Biochemist: The target is a DUF5615 domain-containing protein from Cyanophyceae.

Target sequence: MSQIRLYLDEDAGQRSVVQALRNLKIDVITTWEADNIQLPDPDQLVWATQQGRVIYTFNVGDFCRLHKSYMMRSMSHTGIIVAAKQRYSVGEQVKAIANLIATRSAEDIKNQLIFLGDYLE

Starting nanobody, numbered sequentially along the chain: EVQLVESGGGVVQPGGSLRLSCAASGFKLKIYKMYWYRQAAGIERELIASISPLGKTEYADSVKGRFTISRDNSENTMYLQMNSLRAEDTGLYYCVKEGNGYSGGSYDDLDDHWGQGTLVTVSS

Structural biologist: The structures and effects on binding are computed predictions, presumably reasonable guesses but not measurements.

Biochemist: What does D108H, in the binder's CDR3, do?

Structural biologist: Predicted affinity decreases, so the starting design remains the template, the best design so far and the basis for the next variant. Binder Asp108 only grazes target Lys68. Histidine may give up a useful charge attraction there, but the variant cannot be placed reliably on the target.

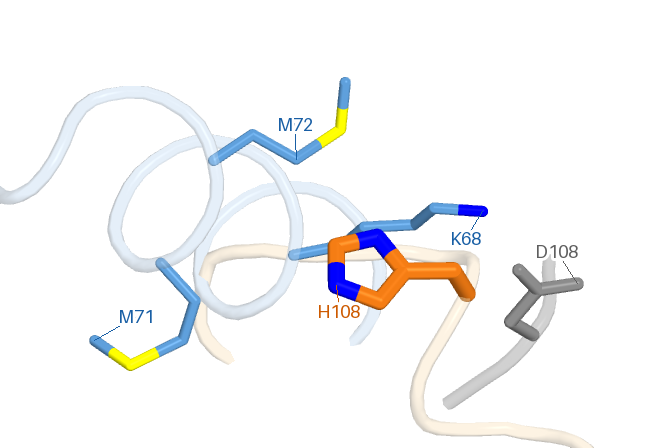
D108H overlaid on the template's pose near target Lys68, Met71 and Met72, with the old side chain gray, the new one orange and target residues blue. Throughout, dashed lines are the polar contacts of just the one model drawn; the description keeps to bonds found in a majority of the models.

Biochemist: And G99N, in the same loop?

Structural biologist: It is predicted to bind more tightly and becomes the template. Glycine hardly reaches target Phe115, whereas asparagine rests against it. Binder Tyr107 also meets target Val60, and binder Asp109 forms a salt bridge with target Arg65, while binder Asn100 leaves target Cys64. The benefit here may come from the added side chain or from these wider shifts.

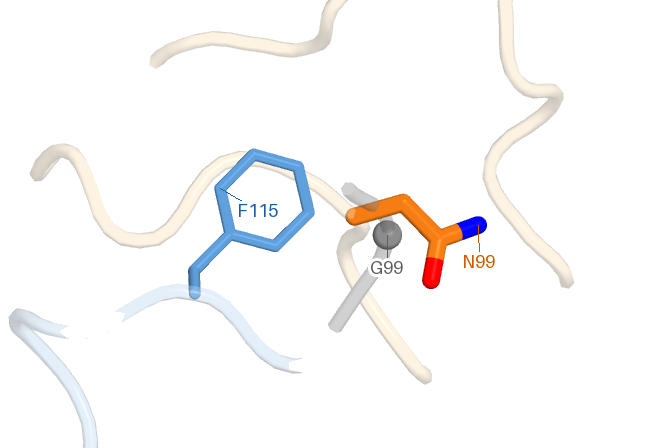
G99N beside target Phe115.

Biochemist: What about I31P, in CDR1?

Structural biologist: Predicted binding is much weaker, and the template stays. Binder Ile31 lies against target Arg104 and Gln112 and makes a backbone hydrogen bond to target Tyr119. Proline restricts the backbone and lacks an amide hydrogen, so it may distort this arrangement, though no dependable pose emerges to show how.

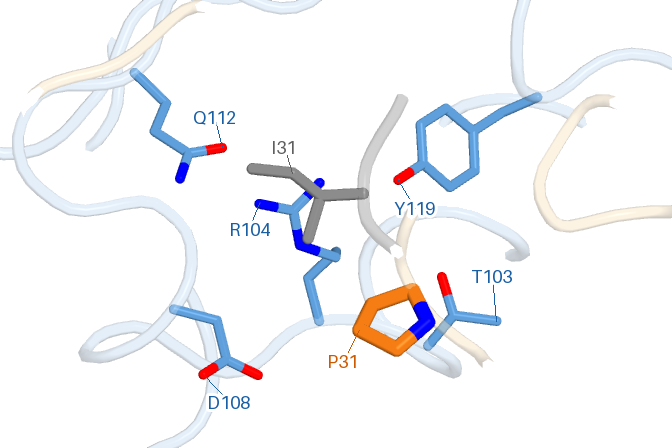
I31P with target Thr103, Arg104, Asp108, Gln112 and Tyr119.

Biochemist: How does I31K fare?

Structural biologist: It is expected to be a far weaker binder, so isoleucine stays. The pose is again uncertain. I infer that the space beside target Arg104 and Gln112 suits a hydrophobic side chain, whereas lysine brings a positive charge close to the arginine.

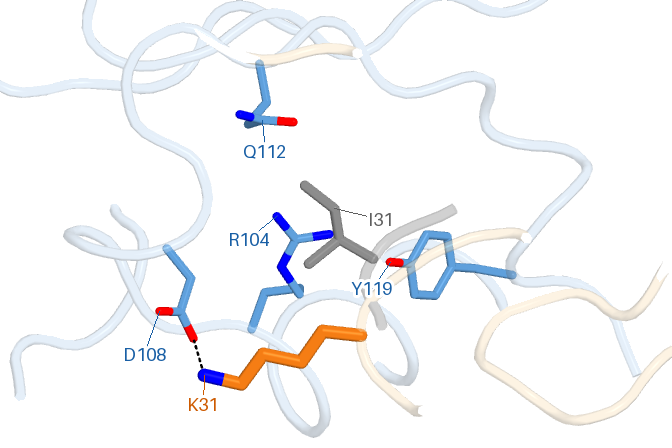
I31K with target Arg104, Asp108, Gln112 and Tyr119.

Biochemist: What happens with N100V, in CDR3?

Structural biologist: Predicted affinity is about the same, and the replacement is not kept. Asparagine and valine both merely brush target Phe115, which may be why swapping a polar side chain for a hydrophobic one matters little.

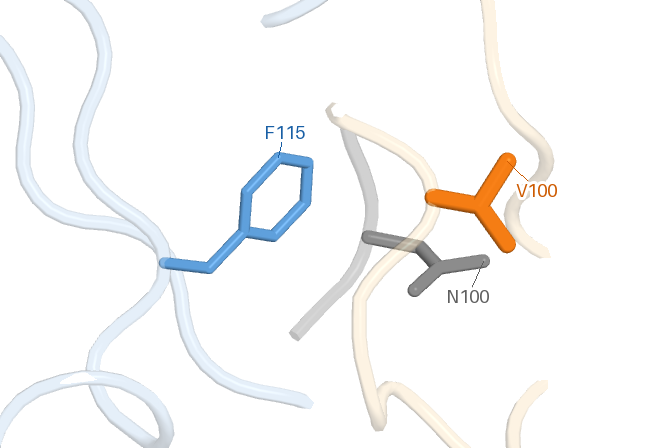
N100V beside target Phe115.

Biochemist: And K30H, in CDR1?

Structural biologist: Predicted affinity increases, making this the new template. Histidine keeps the backbone hydrogen bond to target Arg104, but loses lysine's packing against that residue and its salt bridge with target Asp108. The contacts don't explain the improvement.

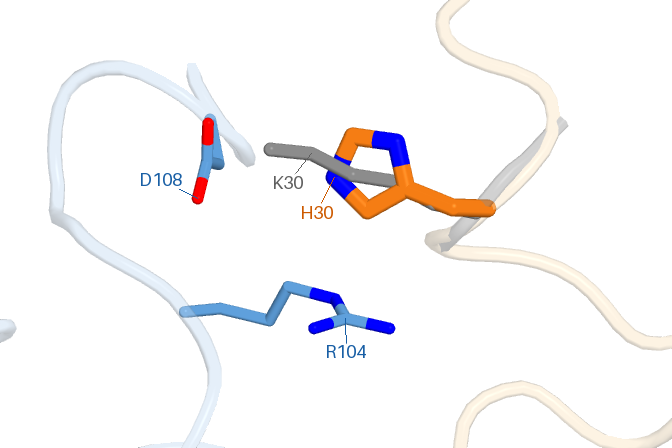
K30H with target Arg104 and Asp108.

Biochemist: What does P53L do in CDR2?

Structural biologist: The variant is predicted to bind far more weakly and is dropped. Binder Pro53 nestles against target Asp118 and Tyr119, with a backbone hydrogen bond to target Arg104. There is no trustworthy pose for leucine, but it may be too bulky, or the loop may need proline's rigidity.

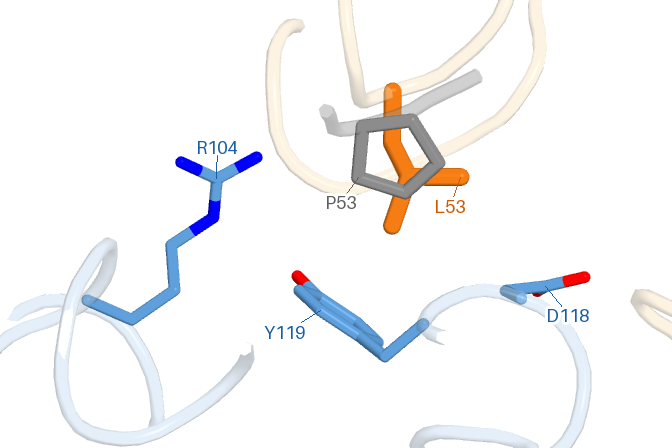
P53L with target Arg104, Asp118 and Tyr119.

Biochemist: What about I31V, in CDR1?

Structural biologist: Predicted binding is essentially unchanged, so the template keeps Ile31. Valine, one carbon smaller, no longer leans on target Arg104, but still meets target Gln112 and Ile114 and keeps the backbone hydrogen bond to Tyr119. Binder Lys28 also settles against target Asp108. A smaller hydrophobic residue seems tolerable.

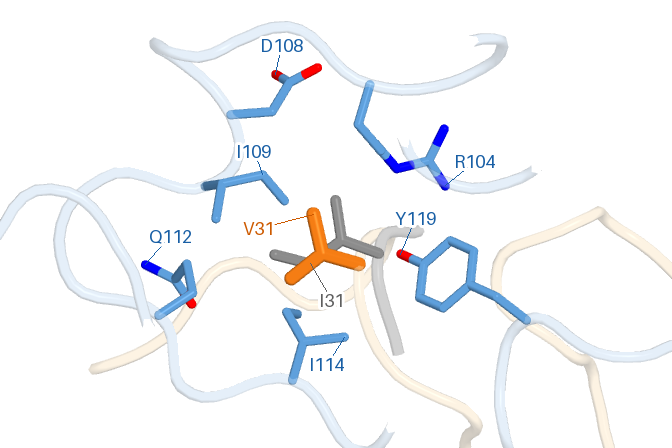
I31V among target Arg104, Asp108, Ile109, Gln112, Ile114 and Tyr119.

Biochemist: E98R reverses a charge in CDR3. What follows?

Structural biologist: It is expected to be a stronger binder and takes over as the template. Neither residue makes a consistent target contact, although binder Asp111 gains a salt bridge with target Lys68. In the starting design, binder Glu98 lies near target Asp118, so relief of charge repulsion is possible, as is an indirect effect on the loop.

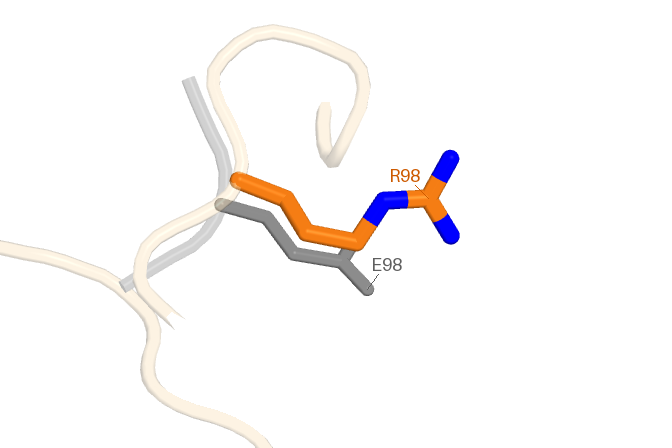
E98R, with no target residue close enough to be drawn.

Biochemist: How does P53V fare in CDR2?

Structural biologist: Predicted affinity decreases, and proline stays. Valine preserves the contacts with target Arg104, Asp118 and Tyr119. However, the binder's neighboring Leu54 comes away from target Asn99 and Tyr119, and the bridge from binder Asp111 to target Lys68 disappears. Proline may therefore shape the loop so that its neighbor fits.

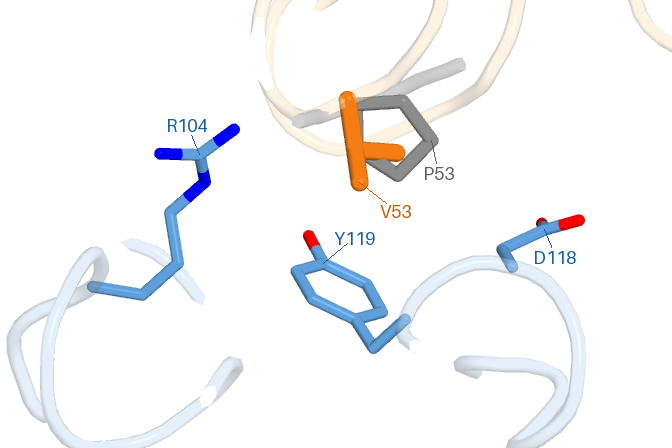
P53V with target Arg104, Asp118 and Tyr119.

Biochemist: What about N99G, restoring the CDR3 glycine?

Structural biologist: Predicted affinity hardly changes, and the template retains Asn99. Most of the contact with target Phe115 goes, but binder Tyr102 now meets target Arg87, and binder Tyr107 meets target Gly61. These may compensate, suggesting that asparagine's earlier advantage depends on the surrounding sequence.

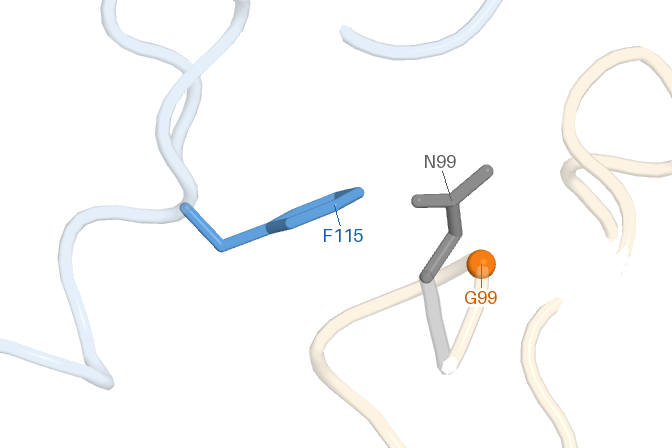
N99G beside target Phe115.

Biochemist: And I31V on the current template?

Structural biologist: It is predicted to bind about as tightly, so it is not adopted. Valine again loses target Arg104 while holding the position's other contacts. Binder Lys28, Asp109 and Asp111 lose their salt bridges. Perhaps offsetting that, Lys28 rests on target Asp108, while Asp109 touches target Cys64 and hydrogen-bonds to the backbone of target Arg65.

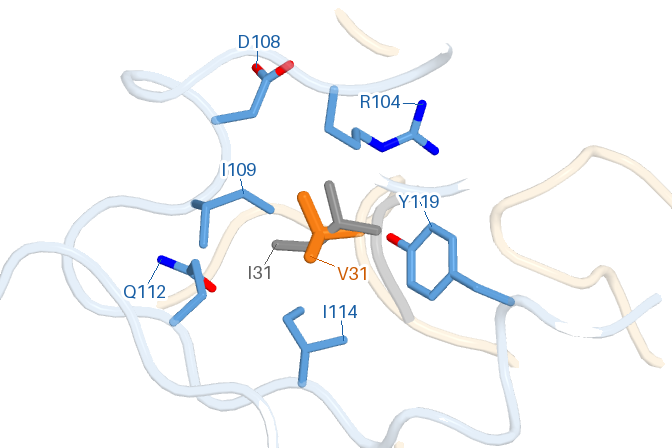
I31V among target Arg104, Asp108, Ile109, Gln112, Ile114 and Tyr119.

Biochemist: What does L54N do in CDR2?

Structural biologist: Predicted binding is weaker, leaving the template as it is. Binder Leu54 spreads across target Asn99, Thr103, Tyr119 and Glu121, whereas asparagine only skims Glu121. Binder Glu58 also comes near that like-charged glutamate, and the salt bridges to target Arg65 and Lys68 are lost. Polar residues still offer carbon surfaces, and leucine probably covers this patch better than an amide can.

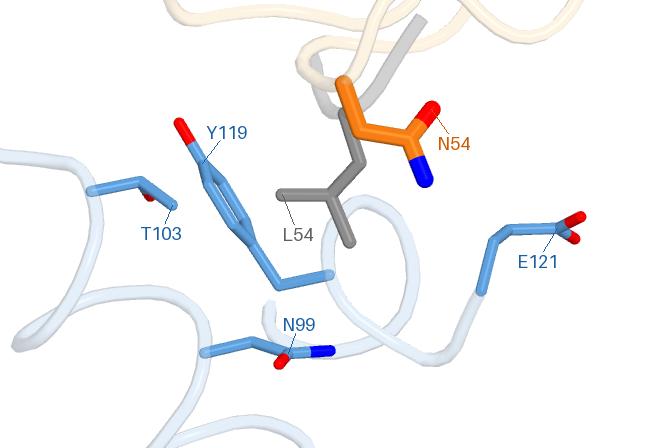
L54N with target Asn99, Thr103, Tyr119 and Glu121.

Biochemist: What happens with I31L, in CDR1?

Structural biologist: Predicted binding is stronger, and this becomes the template. Leucine keeps isoleucine's contacts with target Arg104, Gln112, Ile114 and Tyr119, and also reaches target Asp108. Binder Lys28 trades its salt bridge with that aspartate for a hydrogen bond to its backbone, and packs against target Gln112. Binder Tyr32 shifts its packing from target Gln112 to Leu113, and the bridge from binder Asp109 to target Arg65 is lost. Branching farther from the backbone may let leucine seat CDR1 more snugly.

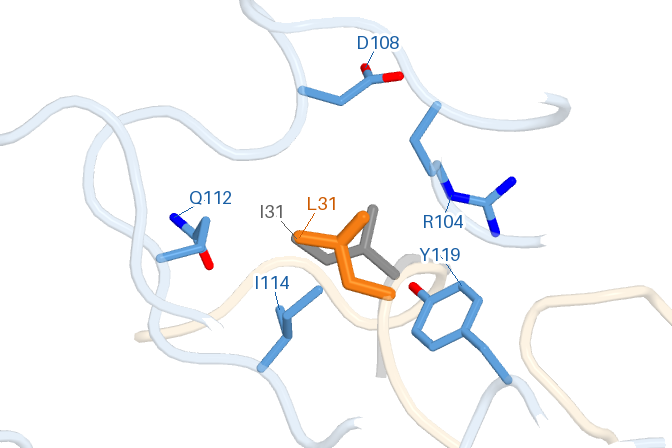
I31L among target Arg104, Asp108, Gln112, Ile114 and Tyr119.

Biochemist: And D109F, in CDR3?

Structural biologist: It is predicted to bind more weakly and is set aside. Binder Asp109 sits against target Cys64, while phenylalanine instead lies against target His67, Leu113 and Phe115. That looks like reasonable packing for an aromatic ring, so the contacts alone don't explain the result. Losing a negative charge near target Arg65 and Lys68 may contribute.

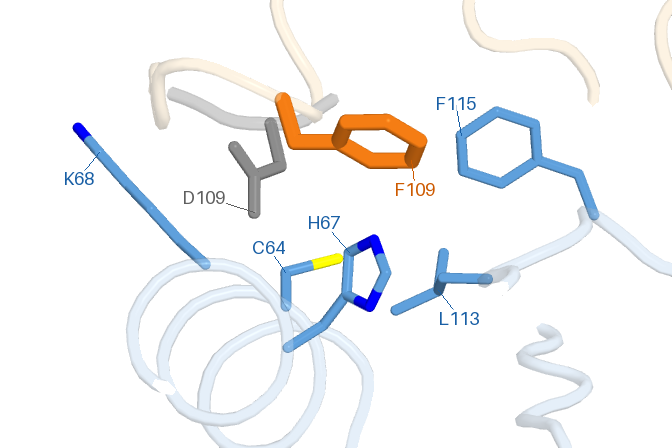
D109F with target Cys64, His67, Lys68, Leu113 and Phe115.

Biochemist: Which design is best overall?

Structural biologist: The one carrying K30H/I31L/E98R/G99N. It is predicted to bind far more tightly than the starting nanobody, and its interface is modelled with confidence.

Final sequence: EVQLVESGGGVVQPGGSLRLSCAASGFKLHLYKMYWYRQAAGIERELIASISPLGKTEYADSVKGRFTISRDNSENTMYLQMNSLRAEDTGLYYCVKRNNGYSGGSYDDLDDHWGQGTLVTVSS

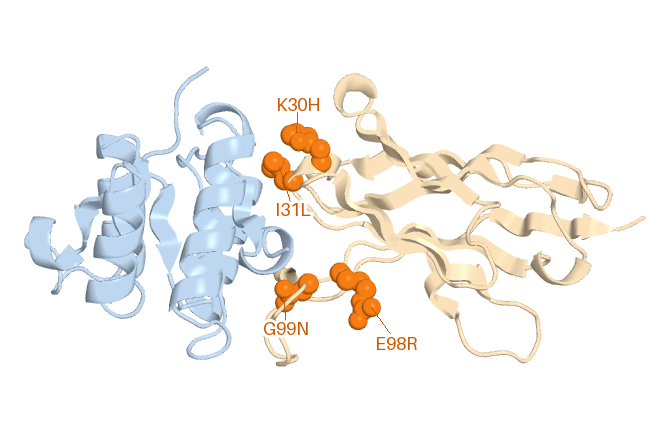
The whole final complex, with the target pale blue, the binder pale orange and the side chains of K30H/I31L/E98R/G99N as orange spheres.

Biochemist: What does this target want from a binder?

Structural biologist: The predictions favor a close fit of CDR1 and CDR2 against target Arg104, the strand from Gln112 to Phe115, and the helical Asp118 and Tyr119. Binder position 31 prefers an aliphatic side chain, with leucine ahead of isoleucine and valine. Nearby, histidine is favored over lysine at 30, and binder Lys28 and Tyr32 hydrogen-bond to the target backbone, though neither is varied here. CDR2 does best with rigid Pro53 and hydrophobic Leu54.

CDR3 covers target Phe115 and the helical surface from Val60 to Lys68. There the predictions favor keeping the binder's acidic Asp108 and Asp109, and arginine over glutamate at 98. Asparagine at binder position 99 helps or is neutral, depending on context, and position 100 tolerates valine.

They argue most strongly against proline or lysine at binder position 31 and leucine at 53, and also against valine at 53, asparagine at 54, histidine at 108 and phenylalanine at 109.